Fitting a helical minibinder to a GntR-type protein

A surface that mixes small nonpolar residues with charged ones poses a double problem. A binder must fill its shallow contours closely enough to displace water, yet avoid burying charges without partners. The site considered here, on an HTH gntR-type domain-containing protein, is such a surface, built mostly from helices. All structures and effects on binding described here come from computational prediction, with no laboratory measurement.

The target sequence is MYDKTNPVAQVRNRIVQGRGPPTRTHQPQRGSPMFQTSNALRRNVHSQVTDRVGSSIVRGEIGIGETLPPEMQICEMMDVSRTVVREAIRTLTGKGLIESRPKSGTRVRPAEQWNQLDPDVLRWHLETSDMDQYLAKLFQLRTAVEPAAAALAATHASEDDIALIRTGCDGMEAARTDEAFVAADITFHQAIYFATRNEFFWPIAQMFEITLRQSFAIAATGSHRPRALIEHRAVLDAIAAGDADAAREATVVLLAHSADDLVRIRGREFETAPRPARKR

The starting binder, 67 residues in three helices, is EDELERLFERLMRAVRRFKRLGRSGDDDDDDRDRLREDLAELYEEISANGFSALELVFAYFRWFRRQ

This is the structural model for those sequences.
């Protein structure tokens, strides 16, 4: 048995530096620091291996149909235990990225078998040079789905669901920082998916959170806030009135204008939705 | 964990205040301003702690099921 537990001070300072999305994760979690630190260290090392190999697959550095290095070689390359590598392999297998075959080792599966909507897979796509095209495709999916989710929310939302959506709208208006504005905006959109009262929409909300964070953190400016607030309010008002058609139409307008803003800021490749009916 | 529950409780207080305001129809401007300030602080804390808004919505559903 070997124990790769590093001293807490070294790990605390540099757990995520130089790899993946860095966090200035401020204070450690509450509770017993020793137990949480030990669990966090083991989970972070597993996540680092999974992220390294997963991102290499999504970037095409390990191509479709190619064989991964043997587990022992991965252990050496990354200075980690065999248990950690096996756990990472199982995780990547569960995401559909790889499969093991007798006598053929572990191979990268065809991309159509990948769980493309898995949060980690989405994040790895967003770390590629094709990020803008990938975001545009995800926005196309959002444009197809979210107006229908808003219409269902208008029909099925409880008063508590509507109040939660409203905290998103009012939170956007009250926000003092871009980060708080984006958090409120994400809450607004995700609350709508939950207000459909259809659990098959709920994983879709998680999928959009990752893309919304990437896009809106870049695009959120003071010059866009007044129009965004009006458009979000229109969706909320339609849902609160129980008007499914108005909720659908208001959401189409909101998403079309968001797409136009992203095209203006990030470039023309970010084309997603049909133009709203307002221009007729 | 503790931070997520604290933020969830603040969010649920905001939701309950919205329910009261919507039912009354006669909102006090001072109450609305205080609610906006509470929401501003809430969303600043959510972003500062790295909690996803989805985790808060899931905490809402877990809380609701415990009722």
């Amino acid at each position: 048995m070997y124990d790769k537990t590093n001293p807490v001070a070294q790990v605390r300072n540099r757990i995520v530096q130089g790899r993946g999305p860095p966090t200035r994760t401020h204070q450690p979690q509450r509770g017993s620091p020793m137990f949480q630190t030990s669990n966090a260290l083991r989970r972070n090392v597993h996540s680092q291996v999974t992220d390294r190999v997963g991102s290499s697959i999504v970037r095409g550095e390990i191509g479709i149909g190619e064989t991964l290095p043997p587990e022992m070689q991965i252990c050496e390359m990354m200075d980690v235990s065999r248990t950690v590598v096996r756990e990472a392999i199982r995780t990547l297998t569960g995401k559909g990225l790889i499969e093991s075959r007798p006598k053929s080792g572990t191979r990268v599966r065809p991309a159509e078998q990948w769980n493309q909507l898995d949060p980690d897979v989405l994040r790895w796509h967003l770390e590629t040079s094709d990020m803008d095209q990938y975001l545009a495709k995800l926005f196309q999916l959002r444009t197809a789905v979210e107006p229908a989710a808003a219409a269902l929310a208008a029909t099925h939302a409880s008063e508590d669901d509507i109040a939660l959506i409203r905290t998103g709208c009012d939170g956007m208006e009250a926000a003092r920082t871009d980060e708080a504005f984006v958090a409120a905006d994400i809450t607004f959109h995700q609350a709508i998916y939950f207000a459909t009262r259809n659990e098959f929409f709920w994983p879709i909300a998680q999928m959009f959170e990752i893309t919304l964070r990437q896009s809106f953190a870049i695009a959120a400016t003071g010059s866009h806030r007044p129009r965004a607030l009006i458009e979000h309010r229109a969706v909320l008002d339609a849902i609160a009135a129980g008007d499914a058609d108005a909720a659908r139409e208001a959401t189409v307008v909101l998403l079309a204008h968001s797409a136009d803003d992203l095209v203006r800021i990030r470039g023309r490749e970010f084309e997603t939705a049909p133009r709203p009916a307002r221009k007729r | 964990e503790d931070e997520l529950e604290r933020l969830f409780e603040r969010l649920m207080r905001a939701v309950r205040r919205f329910k009261r305001l919507g039912r009354s129809g006669d909102d006090d401007d001072d109450d609305r301003d205080r609610l906006r300030e509470d929401l501003a602080e809430l969303y600043e804390e959510i972003s500062a702690n790295g909690f996803s808004a989805l985790e808060l919505v899931f905490a809402y559903f877990r809380w609701f099921r415990r009722q």

Each mutant is made from, and compared with, the best design so far, called the reference.

The first mutant is L39Y+V57F. Binder Leu39, in helix 2, rests on target Thr167 and Asp170, while binder Val57, in helix 3, lies against target Phe194. The pair is predicted to make the binder less sticky, and no reliable binding arrangement emerges. Either ring may be too bulky, but their effects cannot be separated.

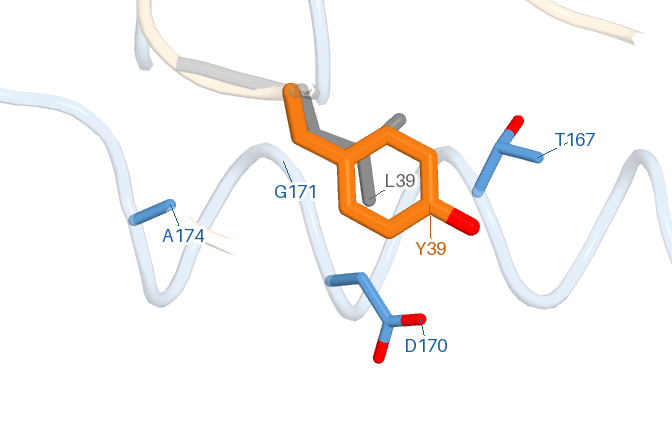
L39Y near target Thr167, Asp170, Gly171 and Ala174, with the old side chain gray, the new one orange and target residues blue. Only one of the repeated predictions is pictured each time, with dashes for its possible hydrogen bonds; the discussion ignores those that don't recur across predictions.

Y43A removes a helix 2 ring that covers target Thr167, Gly171, Ala180, Ala183, Ala184 and Thr187, and whose hydroxyl hydrogen-bonds to Thr167. The modelled binder falls far behind the reference and cannot be placed with confidence. Glycine and alanine leave room for a large partner, and a methyl group probably leaves that space empty.

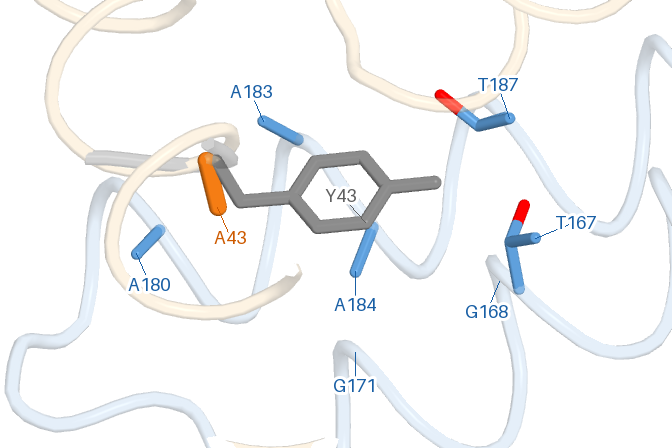
Y43A, laid onto the earlier pose, with target Thr167, Gly171, Ala180, Ala183, Ala184 and Thr187.

A40M+N49Y enlarges binder Ala40, which touches target Ala174, and replaces binder Asn49, a loop residue with no consistent partner. Predicted recognition is much poorer, and the position of the binder becomes uncertain. Methionine may crowd the interface, or tyrosine may disturb the loop.

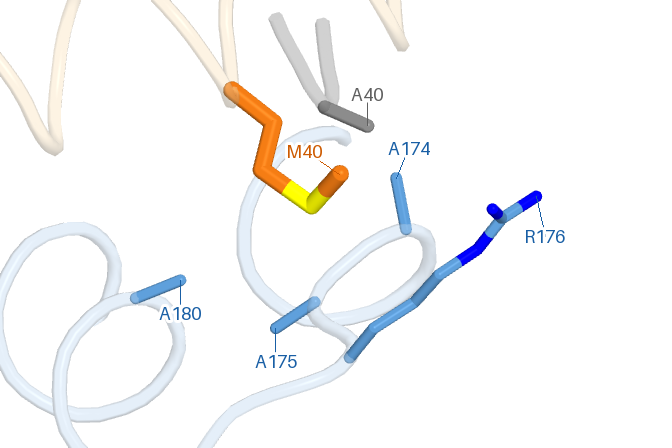
A40M beside target Ala174, Ala175, Arg176 and Ala180.

F18S+Y43F removes the helix 1 ring that lies on target Arg166, Thr167 and Asp170, along with the hydroxyl of binder Tyr43. The binder is predicted to become stickier, and this mutant is the new reference. In a shifted pose, Ser18 only grazes those target residues, while Phe43 still covers Gly171, the alanines and Thr187. Binder Arg36 trades its salt bridge with target Glu173 for contact with Ala174. The hydrogen bond to Thr167 seems dispensable, although neither mutation can be credited alone.

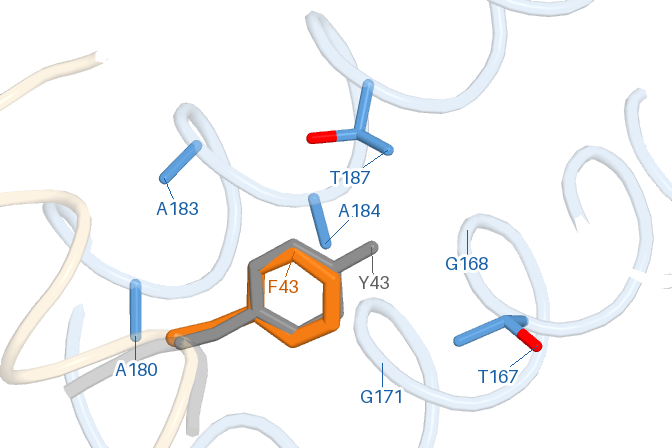
Y43F among target Thr167, Gly171, Ala180, Ala183, Ala184 and Thr187.

F43P+S47W replaces the ring on that alanine-rich patch and enlarges binder Ser47, which touches target Glu179. The computed binder underperforms the reference badly, with no dependable pose. Proline removes the ring and tends to break helices, a plausible explanation, though tryptophan may also obstruct binding.

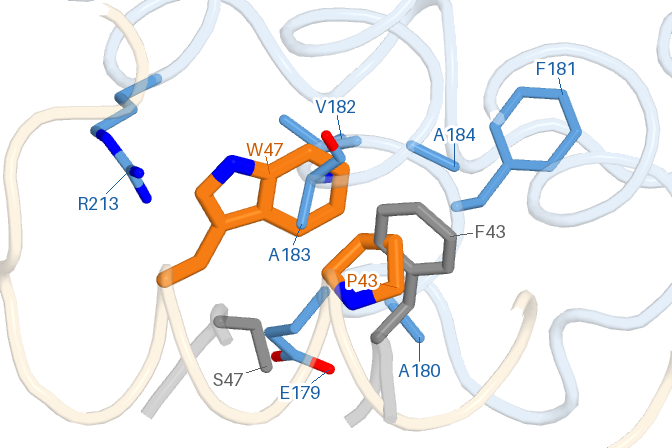
F43P+S47W, laid onto the earlier pose, with target residues 179 to 184 and Arg213.

A40G deletes the binder methyl group that meets target Ala174 and Arg176. Recognition is predicted to be poorer. Gly40 scarcely reaches Ala174, and the binder shifts, with binder Val15 leaving target Thr167 as other contacts form along helix 2. Glycine probably costs both close packing and helix stability.

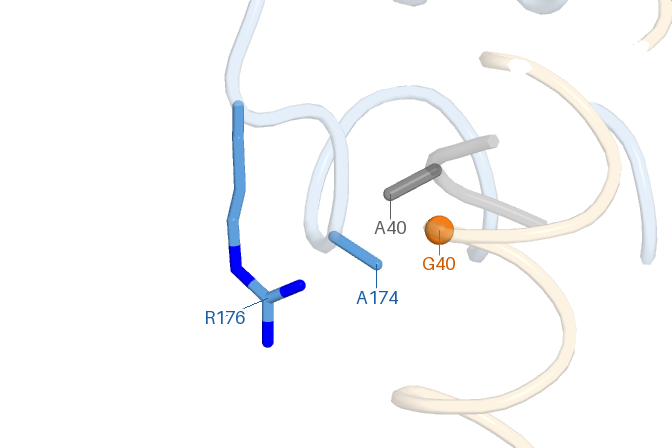
A40G next to target Ala174 and Arg176.

R36Q removes the charge from a helix 2 residue that leans on target Ala174. The change lowers the binder's expected stickiness. Although the pose moves, Gln36 keeps that contact, so packing does not explain the result. Attraction to the nearby target Glu173 may matter even without a salt bridge.

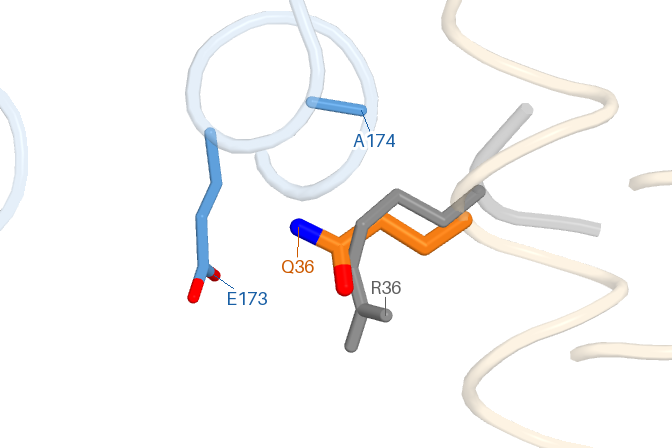
R36Q beside target Glu173 and Ala174.

A14W+S52P alters two marginal contacts: binder Ala14, in helix 1, brushes target Thr167, and binder Ser52, in a loop, brushes target Glu209. In the prediction, this mutant trails the reference. Trp14 reaches target Asp170 and Pro52 makes only glancing contact, while binder Val15 loses target Ala163, Leu164 and Thr167. The large ring may pry helix 1 away, though proline could also drive the shift.

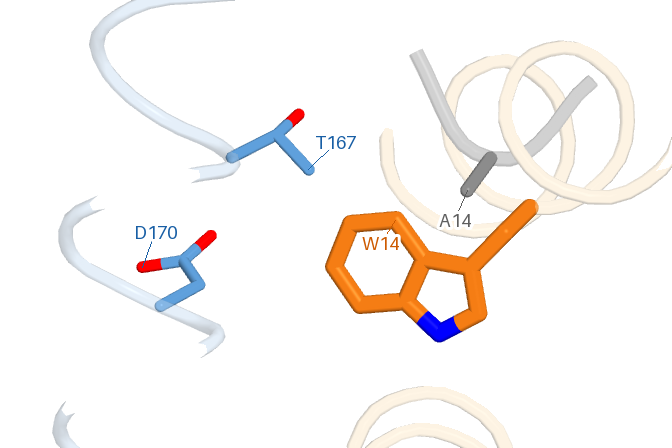
A14W near target Thr167 and Asp170.

L54Y replaces a helix 3 leucine that hardly touches target Gln206. Predicted recognition improves, and the mutant becomes the reference. Tyr54 lies against target Gln190, Phe194, Ala205 and Gln206 and forms a backbone hydrogen bond with Glu209. As the pose adjusts, binder Ser52 also hydrogen-bonds to Glu209, and binder Ala53 meets target Ile186. The longer, flat side chain apparently fills space that leucine leaves unused, with a polar tip compatible with the glutamines.

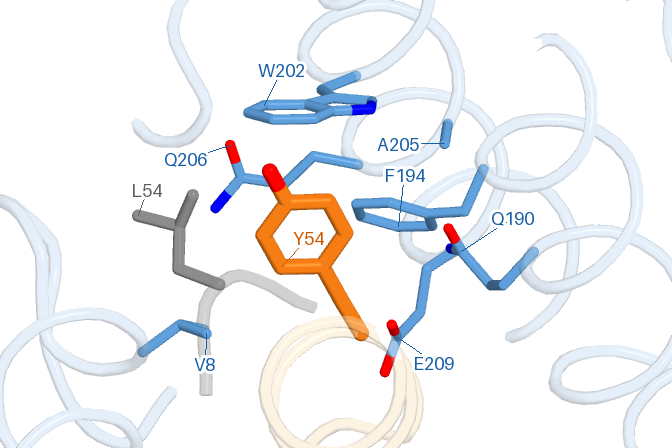
L54Y, with the old binder laid onto the new pose, among target Gln190, Phe194, Trp202, Ala205, Gln206 and Glu209.

E37K reverses the charge of a helix 2 residue just within reach of target Arg176. The binder is predicted to be less sticky. Lys37 remains peripheral, but the pose shifts, and binder Val57 and Tyr60 lose packing on target Leu164 and Asp160, respectively. Replacing attraction to the arginine with repulsion is a likely cause.

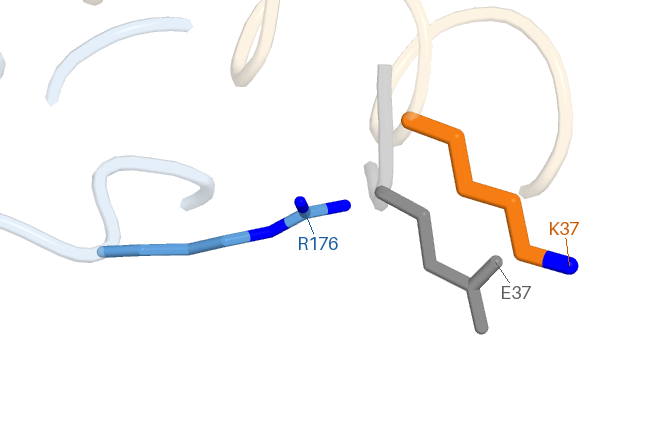
E37K near target Arg176.

F61L removes a helix 3 ring that sits against target Phe194, Arg197 and Trp202. The modelled binder falls well short of the reference. Leu61 still touches both aromatic residues, but the binder moves, and its Tyr60 loses a hydrogen bond to the backbone of target Asp160. Hydrophobicity alone seems insufficient here, and the size and flat face of phenylalanine probably help seat the helix.

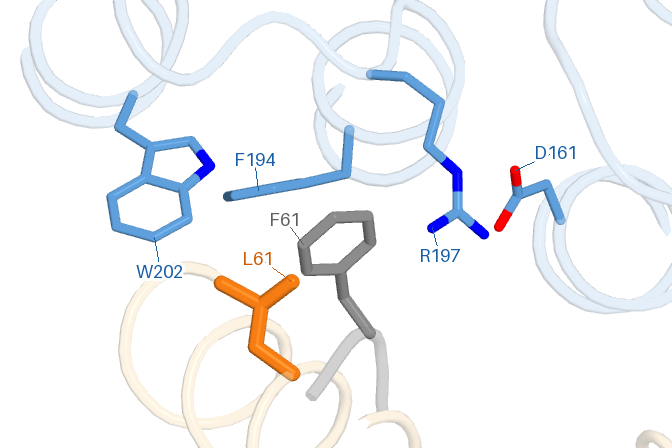
F61L with target Asp161, Phe194, Arg197 and Trp202.

L39F+E55D changes binder Leu39, now resting on target Asp170, and shortens binder Glu55, which has no regular target contact. Computed recognition is much poorer. Phe39 adds contact with target Thr167, Asp55 stays unengaged, and binder Glu44 leaves target Ala180 as the pose shifts. These contacts do not explain so large a loss. The ring may fit awkwardly, or aspartate, a poorer helix former, may weaken helix 3.

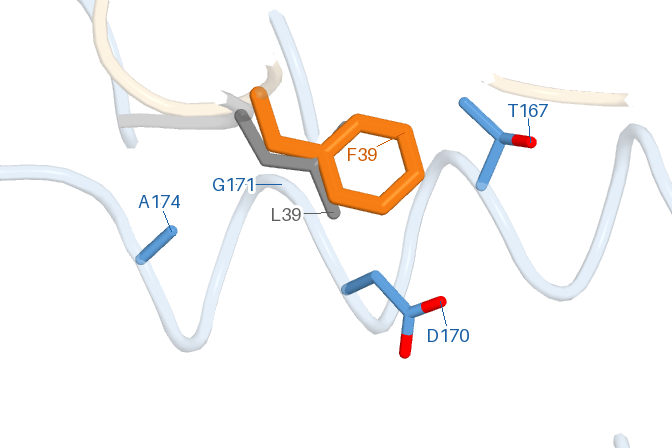
L39F near target Thr167, Asp170, Gly171 and Ala174.

A53I enlarges a helix 3 residue that touches target Ile186 and shares a backbone hydrogen bond with Glu209. The binder is predicted to be stickier, and this mutant becomes the reference. Ile53 keeps those interactions and adds packing on target Ala183, Thr187 and Glu209, probably burying nonpolar surface that alanine cannot reach. Binder Phe61 meanwhile exchanges target Arg197 and Trp202 for Asp161 and Leu164.

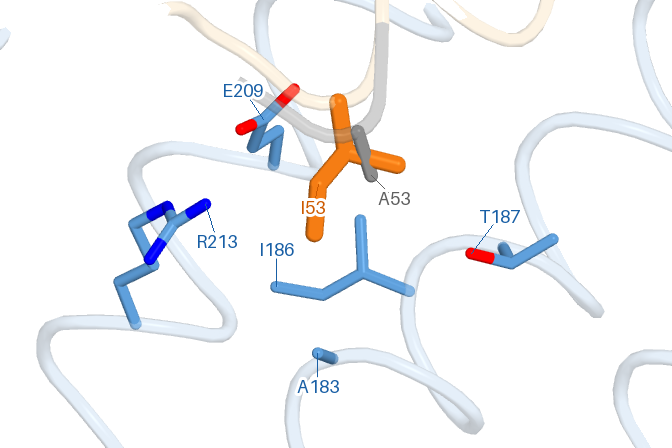
A53I among target Ala183, Ile186, Thr187, Glu209 and Arg213.

K19R+F61W replaces binder Lys19, which forms a salt bridge with target Asp160 and touches Ala163, and binder Phe61, now on target Asp161, Leu164, Ala191 and Phe194. In the model, this mutant underperforms the reference. Arg19 preserves the lysine's contacts. Trp61 hydrogen-bonds to Asp161 and reaches Arg197 and Trp202 but leaves Ala191, while binder Phe43 and Ile53 lose target Thr167 and Thr187, respectively. The larger ring may disturb packing elsewhere, though arginine could share the responsibility.

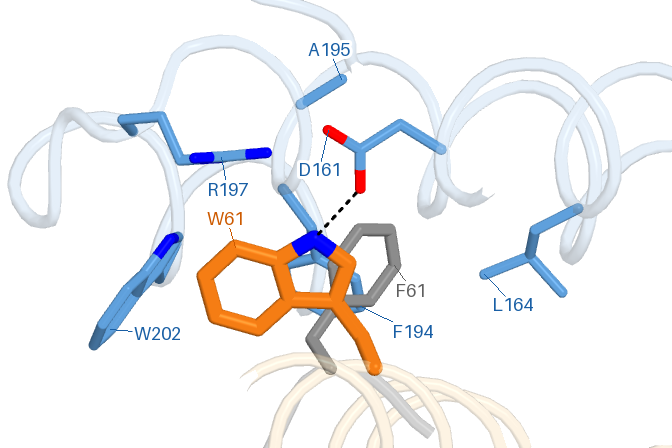
F61W, with the old binder laid onto the new pose, near target Asp161, Leu164, Phe194, Arg197 and Trp202.

The best design therefore carries F18S+Y43F+A53I+L54Y. It has a confidently modelled interface and is predicted to bind far better than the starting binder.

Its sequence is EDELERLFERLMRAVRRSKRLGRSGDDDDDDRDRLREDLAELFEEISANGFSIYELVFAYFRWFRRQ

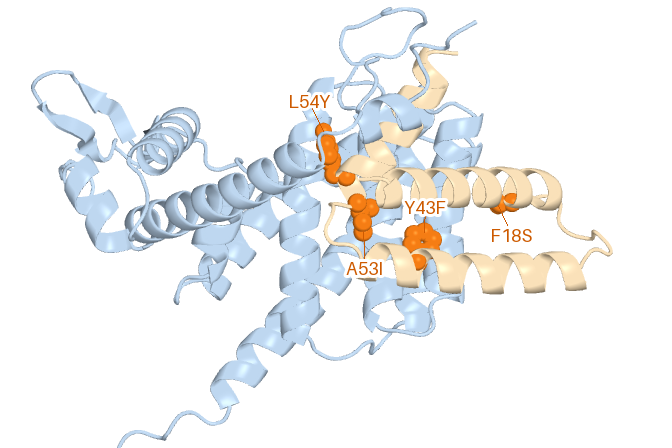
The final complex, with the target pale blue, the binder pale orange and side chains that differ from the start as orange spheres.

For this target, the predictions favor close nonpolar packing by binder helices 2 and 3. Binder position 43 needs an aromatic ring over target Gly171 and the neighboring alanines. Isoleucine suits position 53 against target Ile186 and Thr187, tyrosine suits position 54 between target Gln190 and Gln206, and phenylalanine suits position 61 against target Leu164 and Phe194. At the edges, the predictions favor keeping binder Ala40, Arg36 and Glu37, while binder Lys19 supplies a salt bridge to target Asp160.

They disfavor shrinking the rings at binder positions 43 and 61, placing glycine at 40, or bringing a positive charge near target Arg176. Extra bulk at binder positions 14, 39, 40, 47, 57 and 61 also warrants caution, although each of those enlargements is tested only alongside another mutation.